# Antibody Fv edits against an LprI family lysozyme inhibitor

The binder covers a largely helical surface of an LprI family lysozyme inhibitor from Phyllobacteriaceae, where exposed hydrophobic side chains lie among acidic and basic ones. All structures and affinity changes described here are computed estimates, and none has been tested by experiment.

Target sequence, possibly a single domain: MIVALFDRPDERSKPMRAIAIAIPALFSVMPAFASNWYEGDYQRCADEDTTVDIVMCVGGLHEEWDARLNAAYRTAIEPLEGERRTQFRDVQRAWIAYRDANCGYYRSGEGTIAAIEGNVCMFALTRDRAEELEMLVGQ

Starting Fv: VH: EVQLQQSGTVLARPGASVKMSCEASGYTLDWYFMHWLKKRPGQGLEWIGTIYPLNDKTSYNQRFKGKAKLTAVTSTSTAYMELSSLTNEDSAVYYCTRSSPWYPLWGAFDYWGQGTTLTVSS VL: DIQMTQTTSSLSASLGDRVTISCRASQDISNWLTWYQQKPDGTVKLLIYYTKYLYSGVPSRFSGSGSGTDYSLTISNLEQEDVANYFCQQGYSLPWTFGGGTKLEIK

Backbone model:
Amino acid sequence: MIVALFDRPDERSKPMRAIAIAIPALFSVMPAFASNWYEGDYQRCADEDTTVDIVMCVGGLHEEWDARLNAAYRTAIEPLEGERRTQFRDVQRAWIAYRDANCGYYRSGEGTIAAIEGNVCMFALTRDRAEELEMLVGQ
Amino acid sequence: EVQLQQSGTVLARPGASVKMSCEASGYTLDWYFMHWLKKRPGQGLEWIGTIYPLNDKTSYNQRFKGKAKLTAVTSTSTAYMELSSLTNEDSAVYYCTRSSPWYPLWGAFDYWGQGTTLTVSS
Amino acid sequence: DIQMTQTTSSLSASLGDRVTISCRASQDISNWLTWYQQKPDGTVKLLIYYTKYLYSGVPSRFSGSGSGTDYSLTISNLEQEDVANYFCQQGYSLPWTFGGGTKLEIK
């Protein structure tokens, strides 16, 4: 969260200008890094009728992966004690701070695309971390 | 399963202070906002304030500034609210509840504690 | 502060009925309206957020609608488990505020 922590998300950024963007309707030639965010699960949301519906749909994807991330994290930290437990918790806190700052950057951009980019960032980074922790704990 | 377990009923005298707790389980306290609400008989719920345990930042309803103090201890997965300078108007049921700090569930309270009853009598 | 009003404090209906519970804000809240269910045992569940989106695990017989200042929760095909107090909350501006609730009973 780059703006005021407890303000409503759609009021936290600078005034946005309406920009018609047909990204989901185009055959996308994206860099390999960026294409990861808009592949797989995102496709369930690509055909929503409005920008708000896309944002809400992607938010639902983030919720699903957040639950998986929480479960994997709890499994990973539960057997840890002392300094190893503290260290792992600090790593996860640093990752959360990075995710929030990075996705807040995208969310604070111009135009209606920024709302989509911010939520896709949240979904994709949360998914990637959940998968990383699931692999760590053998899941 | 996500649970918020609140501390037990409190009986207090006017002028005293009370500190009540909300212990979280089934999720990581750090990553979610924790809110505190007040419910008096015959009145609707009032929002007291919010803490983000990740960074300890707080936001208070102006009506409760100086009355309530919110803290959290992430190592024990417990949030606290201290109420000071108690009066009869502080007699109520107090709830803790969490929300996601991120859109679209921002500002939506998805898990609630069972409530703590505070009675302030002269 | 934004006032949230539920003018109907209690409501009785039969199993299988369709009921609608209303909530009105004192100013435009731009669809930032949340519905909660409080069961008789005191447990509270989030039903609907942002006017119309069902929270995970909420049965599809619940739906939400509205805009501006006027919002509604609709429960179709009432079941015994729907006996509860239903209240709304606005998330448009701080401080967040709540409706007084509508208690639903089944005859």

Heavy- and light-chain residues carry the prefixes H: and L:, target residues carry none, and numbering is sequential along each chain. Initially, CDR-H1 lies against the stretch from D66 to I96, and CDR-H2 covers L5 and F6. CDR-H3 reaches M56, N119 and M122, while CDR-L2 meets D53 and M56. Each design is compared with the baseline, the best design up to that point.

## 1. H:Y103F/H:W106P

H:Y103F/H:W106P leaves predicted affinity essentially unchanged. In CDR-H3, H:Y103 packs against P9, V55 and N119, whereas phenylalanine touches M16 and V55. H:W106 covers F6 through P9, but proline reaches only I2. The pose shifts and the light chain picks up R12, which may offset the lost contacts. The starting design remains the baseline.

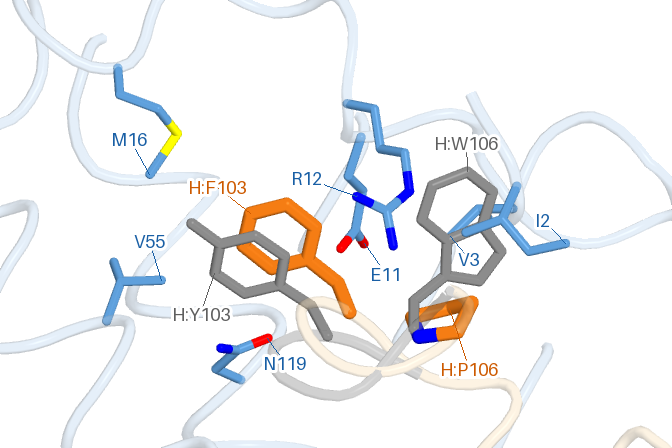
H:Y103F/H:W106P with target residues including I2, M16 and V55, showing old side chains in gray, new ones in orange and the target's in blue. Dashes in these pictures mark polar contacts in a single prediction; only those that persist from model to model count as bonds in the text.

## 2. H:S100L/L:Y92F

H:S100L/L:Y92F is expected to enhance affinity. H:S100 in CDR-H3 has no stable contact, whereas leucine packs against E63 and D66, plausibly covering the carbon portions of these acidic side chains. In CDR-L3, phenylalanine loses the packing and backbone hydrogen bond that L:Y92 makes with R8. The leucine is the likelier source of the gain, although the edits are not tested separately. Both enter the baseline.

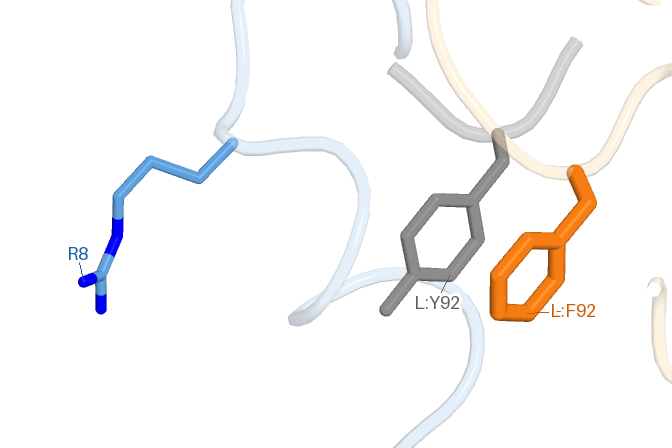
L:Y92F beside target R8.

## 3. H:T28R/H:P101V

A large predicted loss follows H:T28R/H:P101V. In the baseline, H:T28 of CDR-H1 forms a backbone hydrogen bond with N70, and H:P101 of CDR-H3 only grazes I2. The variant cannot be placed reliably, so its contacts are unknown. Arginine adds bulk and charge near a basic patch, and removing proline may loosen CDR-H3. Neither edit is kept.

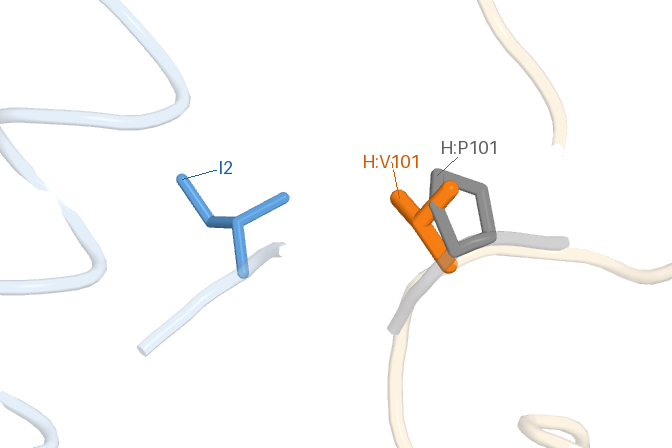
H:P101V near target I2, with the variant overlaid on the baseline pose.

## 4. H:P101Y/H:W102M

H:P101Y/H:W102M is expected to reduce affinity sharply. Tyrosine trades the proline's marginal I2 contact for G59. H:W102 packs against M1, C103, R107 and M122 and hydrogen-bonds to N119; methionine touches D100, C103 and M122 but lacks that bond. The pose shifts, breaking the H:D30 salt bridge to R93 and moving H:W31 off Q92 and I96. These two CDR-H3 residues may therefore help position CDR-H1 as well. The baseline stands.

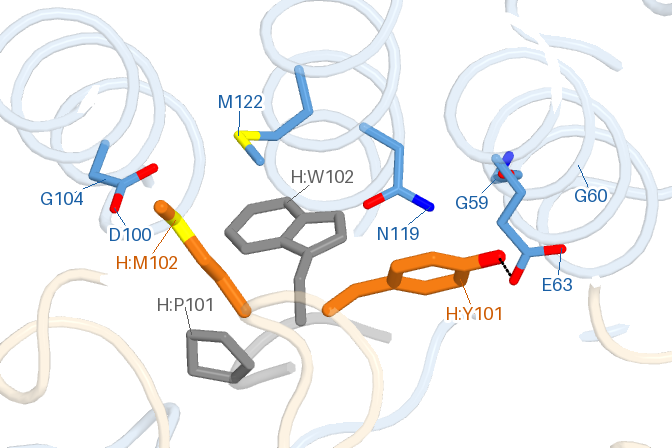
H:P101Y/H:W102M with target residues including G59, D100, N119 and M122, with the old binder overlaid on the new pose.

## 5. L:Y53D/L:L94K

For L:Y53D/L:L94K, the predicted loss is large. L:Y53 in CDR-L2 hydrogen-bonds to target D53 and rests on M56, while L:L94 in CDR-L3 touches P9. No dependable pose emerges for the variant. Aspartate would remove the ring from M56 and face a like charge, and lysine would put a charge at a nonpolar contact. Both edits are dropped.

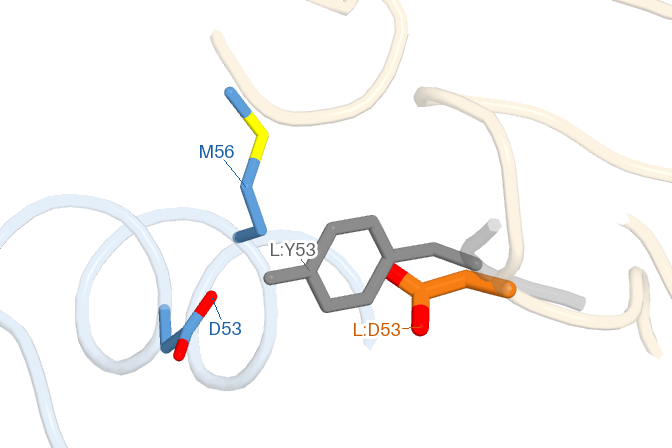
L:Y53D near target D53 and M56, with the variant overlaid on the baseline pose.

## 6. H:T50L/H:W102F

H:T50L/H:W102F is expected to reduce affinity greatly. H:T50 in CDR-H2 has no persistent contact in this baseline, whereas H:W102 is engaged with C103, N119 and M122, among others. The variant's placement is uncertain. Phenylalanine is aromatic but lacks the indole NH that can bond to N119, a possible cause, though the bulkier leucine may also contribute. The baseline is unchanged.

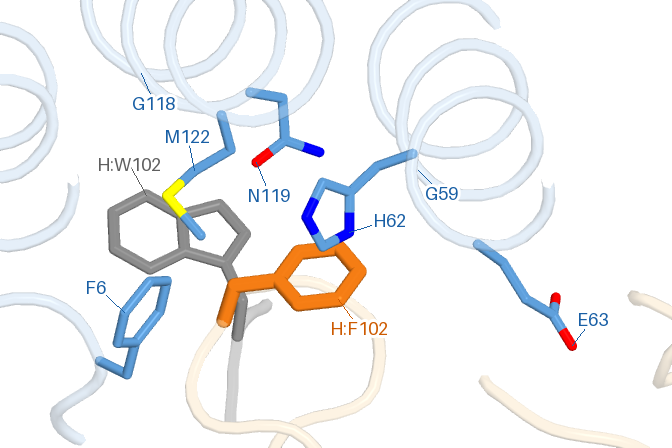
H:W102F with target residues including H62, N119 and M122.

## 7. H:L54F/H:L105H

H:L54F/H:L105H gives a predicted gain. H:L54 in CDR-H2 only brushes R93 and I96, whereas phenylalanine packs against both, reaches A97 and forms a backbone hydrogen bond with R93. In CDR-H3, position 105 moves its contact from E63 to G59. Flat rings may suit both spots, one lying along an arginine and the other over a glycine that leaves the helix backbone exposed. Both edits are carried forward.

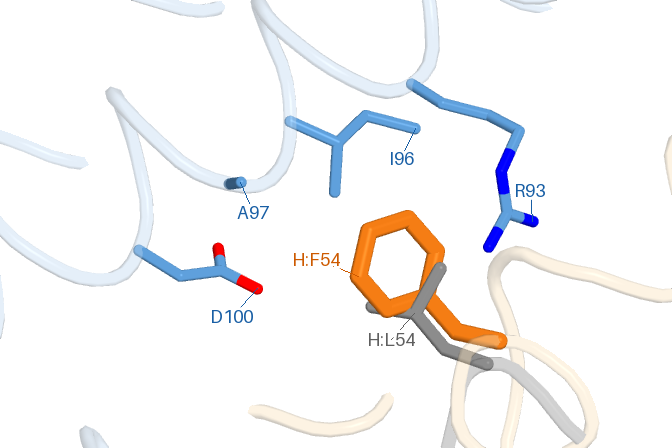
H:L54F beside target R93, I96, A97 and D100.

## 8. H:F33I/H:P104Y

The pair H:F33I/H:P104Y brings a steep predicted loss. In the baseline, H:F33 of CDR-H1 covers A4 and L5, and H:P104 of CDR-H3 sits on M56. The variant has no trustworthy pose. Isoleucine offers less surface than the ring, while tyrosine may be too large for the proline's place and frees the loop backbone. Neither is retained.

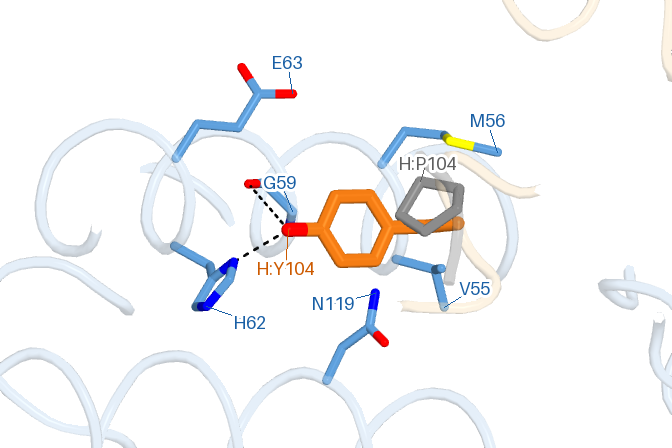
H:P104Y with target residues including V55, M56 and G59.

## 9. H:Y32P/L:Y55F

H:Y32P/L:Y55F is expected to reduce affinity substantially. H:Y32 in CDR-H1 hydrogen-bonds to D66 and N70, and L:Y55 in CDR-L2 does so to E63, each also packing on its acidic partner. The new contacts cannot be assigned with confidence. Both edits remove a side-chain donor facing the acidic helix, and proline may additionally distort CDR-H1. The baseline stays in place.

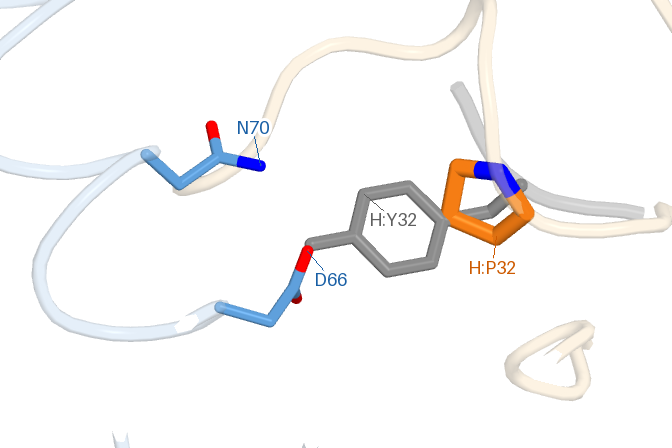
H:Y32P near target D66 and N70, with the variant overlaid on the baseline pose.

## 10. H:K57L/L:Y50V

With H:K57L/L:Y50V, the outcome is a large predicted loss. H:K57 in CDR-H2 makes no lasting contact here, while L:Y50 in CDR-L2 spans V52 and M56. The variant's binding mode is unresolved. Valine is probably too short to cover this hydrophobic patch, though an effect of removing the lysine cannot be excluded. The edits are discarded.

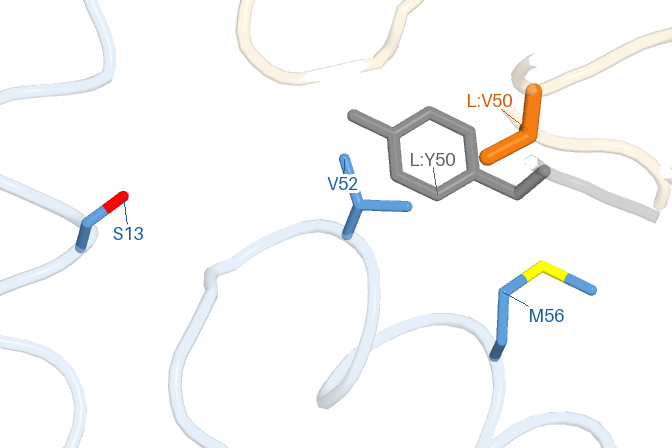
L:Y50V with target S13, V52 and M56.

## 11. H:L29F/L:Y55R

H:L29F/L:Y55R is expected to enhance affinity markedly. Arginine replaces the L:Y55 hydrogen bond and packing at E63 with a salt bridge. Together with design 9, this suggests that E63 favors a donor, especially a charged one. Position 29 in CDR-H1 has no stable target contact before or after, but may act indirectly, since neighboring H:T28 gains packing on Y73. H:K57 also gains a salt bridge to D7. This design becomes the baseline.

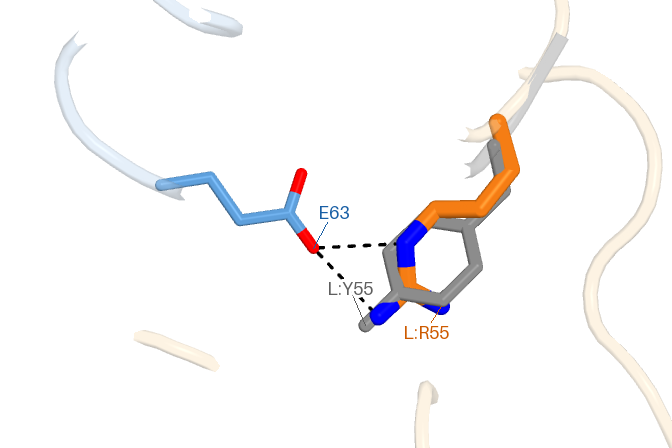
L:Y55R beside target E63.

## 12. H:G26Y/H:W102L

A large predicted loss accompanies H:G26Y/H:W102L. Position 26 in CDR-H1 just skims R74 as either residue. Leucine at 102 keeps M122 and touches G59 and H62, but gives up C103 and the N119 hydrogen bond. The pose shifts, and H:H105 loses a hydrogen bond to the G59 backbone. As with methionine and phenylalanine, the missing indole is a plausible cause, although each replacement comes with a second edit. The baseline is retained.

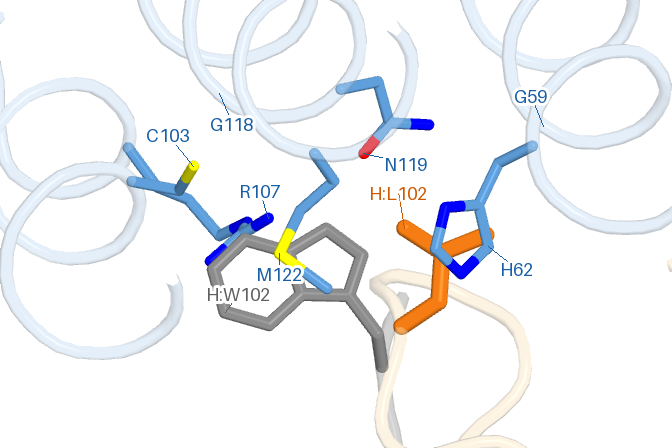
H:W102L with target residues including H62, C103, N119 and M122.

## 13. H:Y52F/L:Y49F

H:Y52F/L:Y49F is expected to reduce affinity strongly. Position 52 in CDR-H2 keeps F6 and adds L5, and framework position 49 stays on M56, yet the Fv adopts a different pose. Each edit removes only a hydroxyl, and the local contacts do not explain the loss. Both tyrosines are kept.

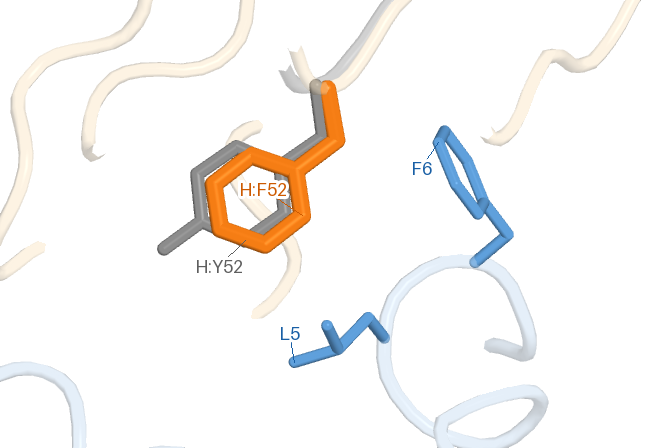
H:Y52F near target L5 and F6, with the old binder overlaid on the new pose.

## 14. H:G107N/H:D110S

H:G107N/H:D110S yields a predicted gain. Neither new CDR-H3 residue contacts the target steadily, nor does the original glycine. H:D110, however, lies close to E63, so serine probably relieves repulsion between like charges. Elsewhere, H:L100 and H:W102 gain H62 and H:W106 gains L5, while two F6 contacts and the D7 salt bridge disappear. Both edits are adopted.

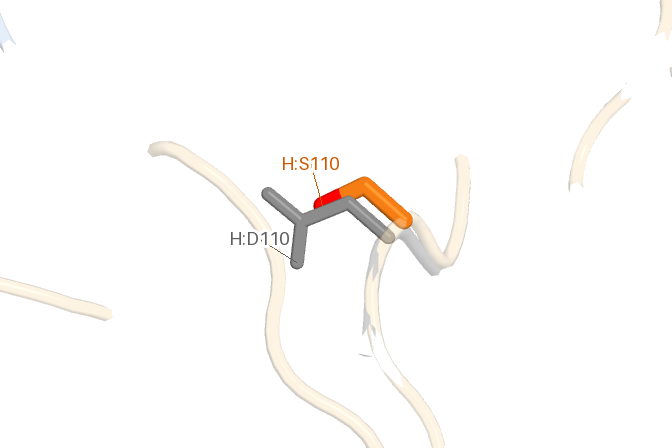
H:D110S, with no target residue close enough to be drawn.

## Final design

Design 14 is the best overall, with a confidently modeled interface and a large predicted gain over the start. It carries H:L29F/H:L54F/H:S100L/H:L105H/H:G107N/H:D110S and L:Y55R/L:Y92F. In this model, L:F92 does pack against R8.

Final Fv: VH: EVQLQQSGTVLARPGASVKMSCEASGYTFDWYFMHWLKKRPGQGLEWIGTIYPFNDKTSYNQRFKGKAKLTAVTSTSTAYMELSSLTNEDSAVYYCTRSLPWYPHWNAFSYWGQGTTLTVSS VL: DIQMTQTTSSLSASLGDRVTISCRASQDISNWLTWYQQKPDGTVKLLIYYTKYLRSGVPSRFSGSGSGTDYSLTISNLEQEDVANYFCQQGFSLPWTFGGGTKLEIK

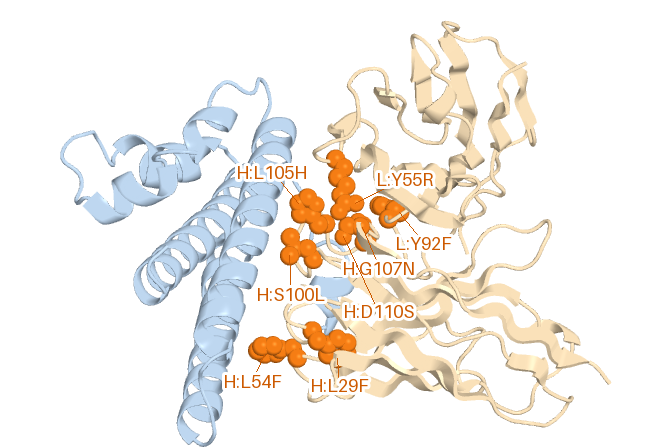
The final complex, with the target in pale blue, the binder in pale orange and side chains that differ from the start as orange spheres.

## What the target favors

Because edits come in pairs, single-position preferences are inferences. Along the acidic helix, the predictions favor donors and positive charge: H:Y32 at D66 and N70, and arginine at L:55 near E63. They also favor leucine at H:100 across H62, E63 and D66, and a neutral residue at H:110.

The rest of the modeled interface rests largely on rings. H:W102 joins packing on C103 and M122 to a hydrogen bond with N119. H:W31 and H:F54 flank I96, with H:D30 pairing with R89 and R93 nearby. H:P104, L:Y49, L:Y50 and L:Y53 surround M56, while H:H105 lies over G59 and H:F33 covers L5.

The predictions disfavor acidic side chains facing D53 or E63, smaller replacements for H:W102 or L:Y50, and removal of the CDR-H3 prolines at 101 and 104. Even conservative tyrosine-to-phenylalanine edits warrant caution, since together those at H:52 and L:49 change the modeled pose.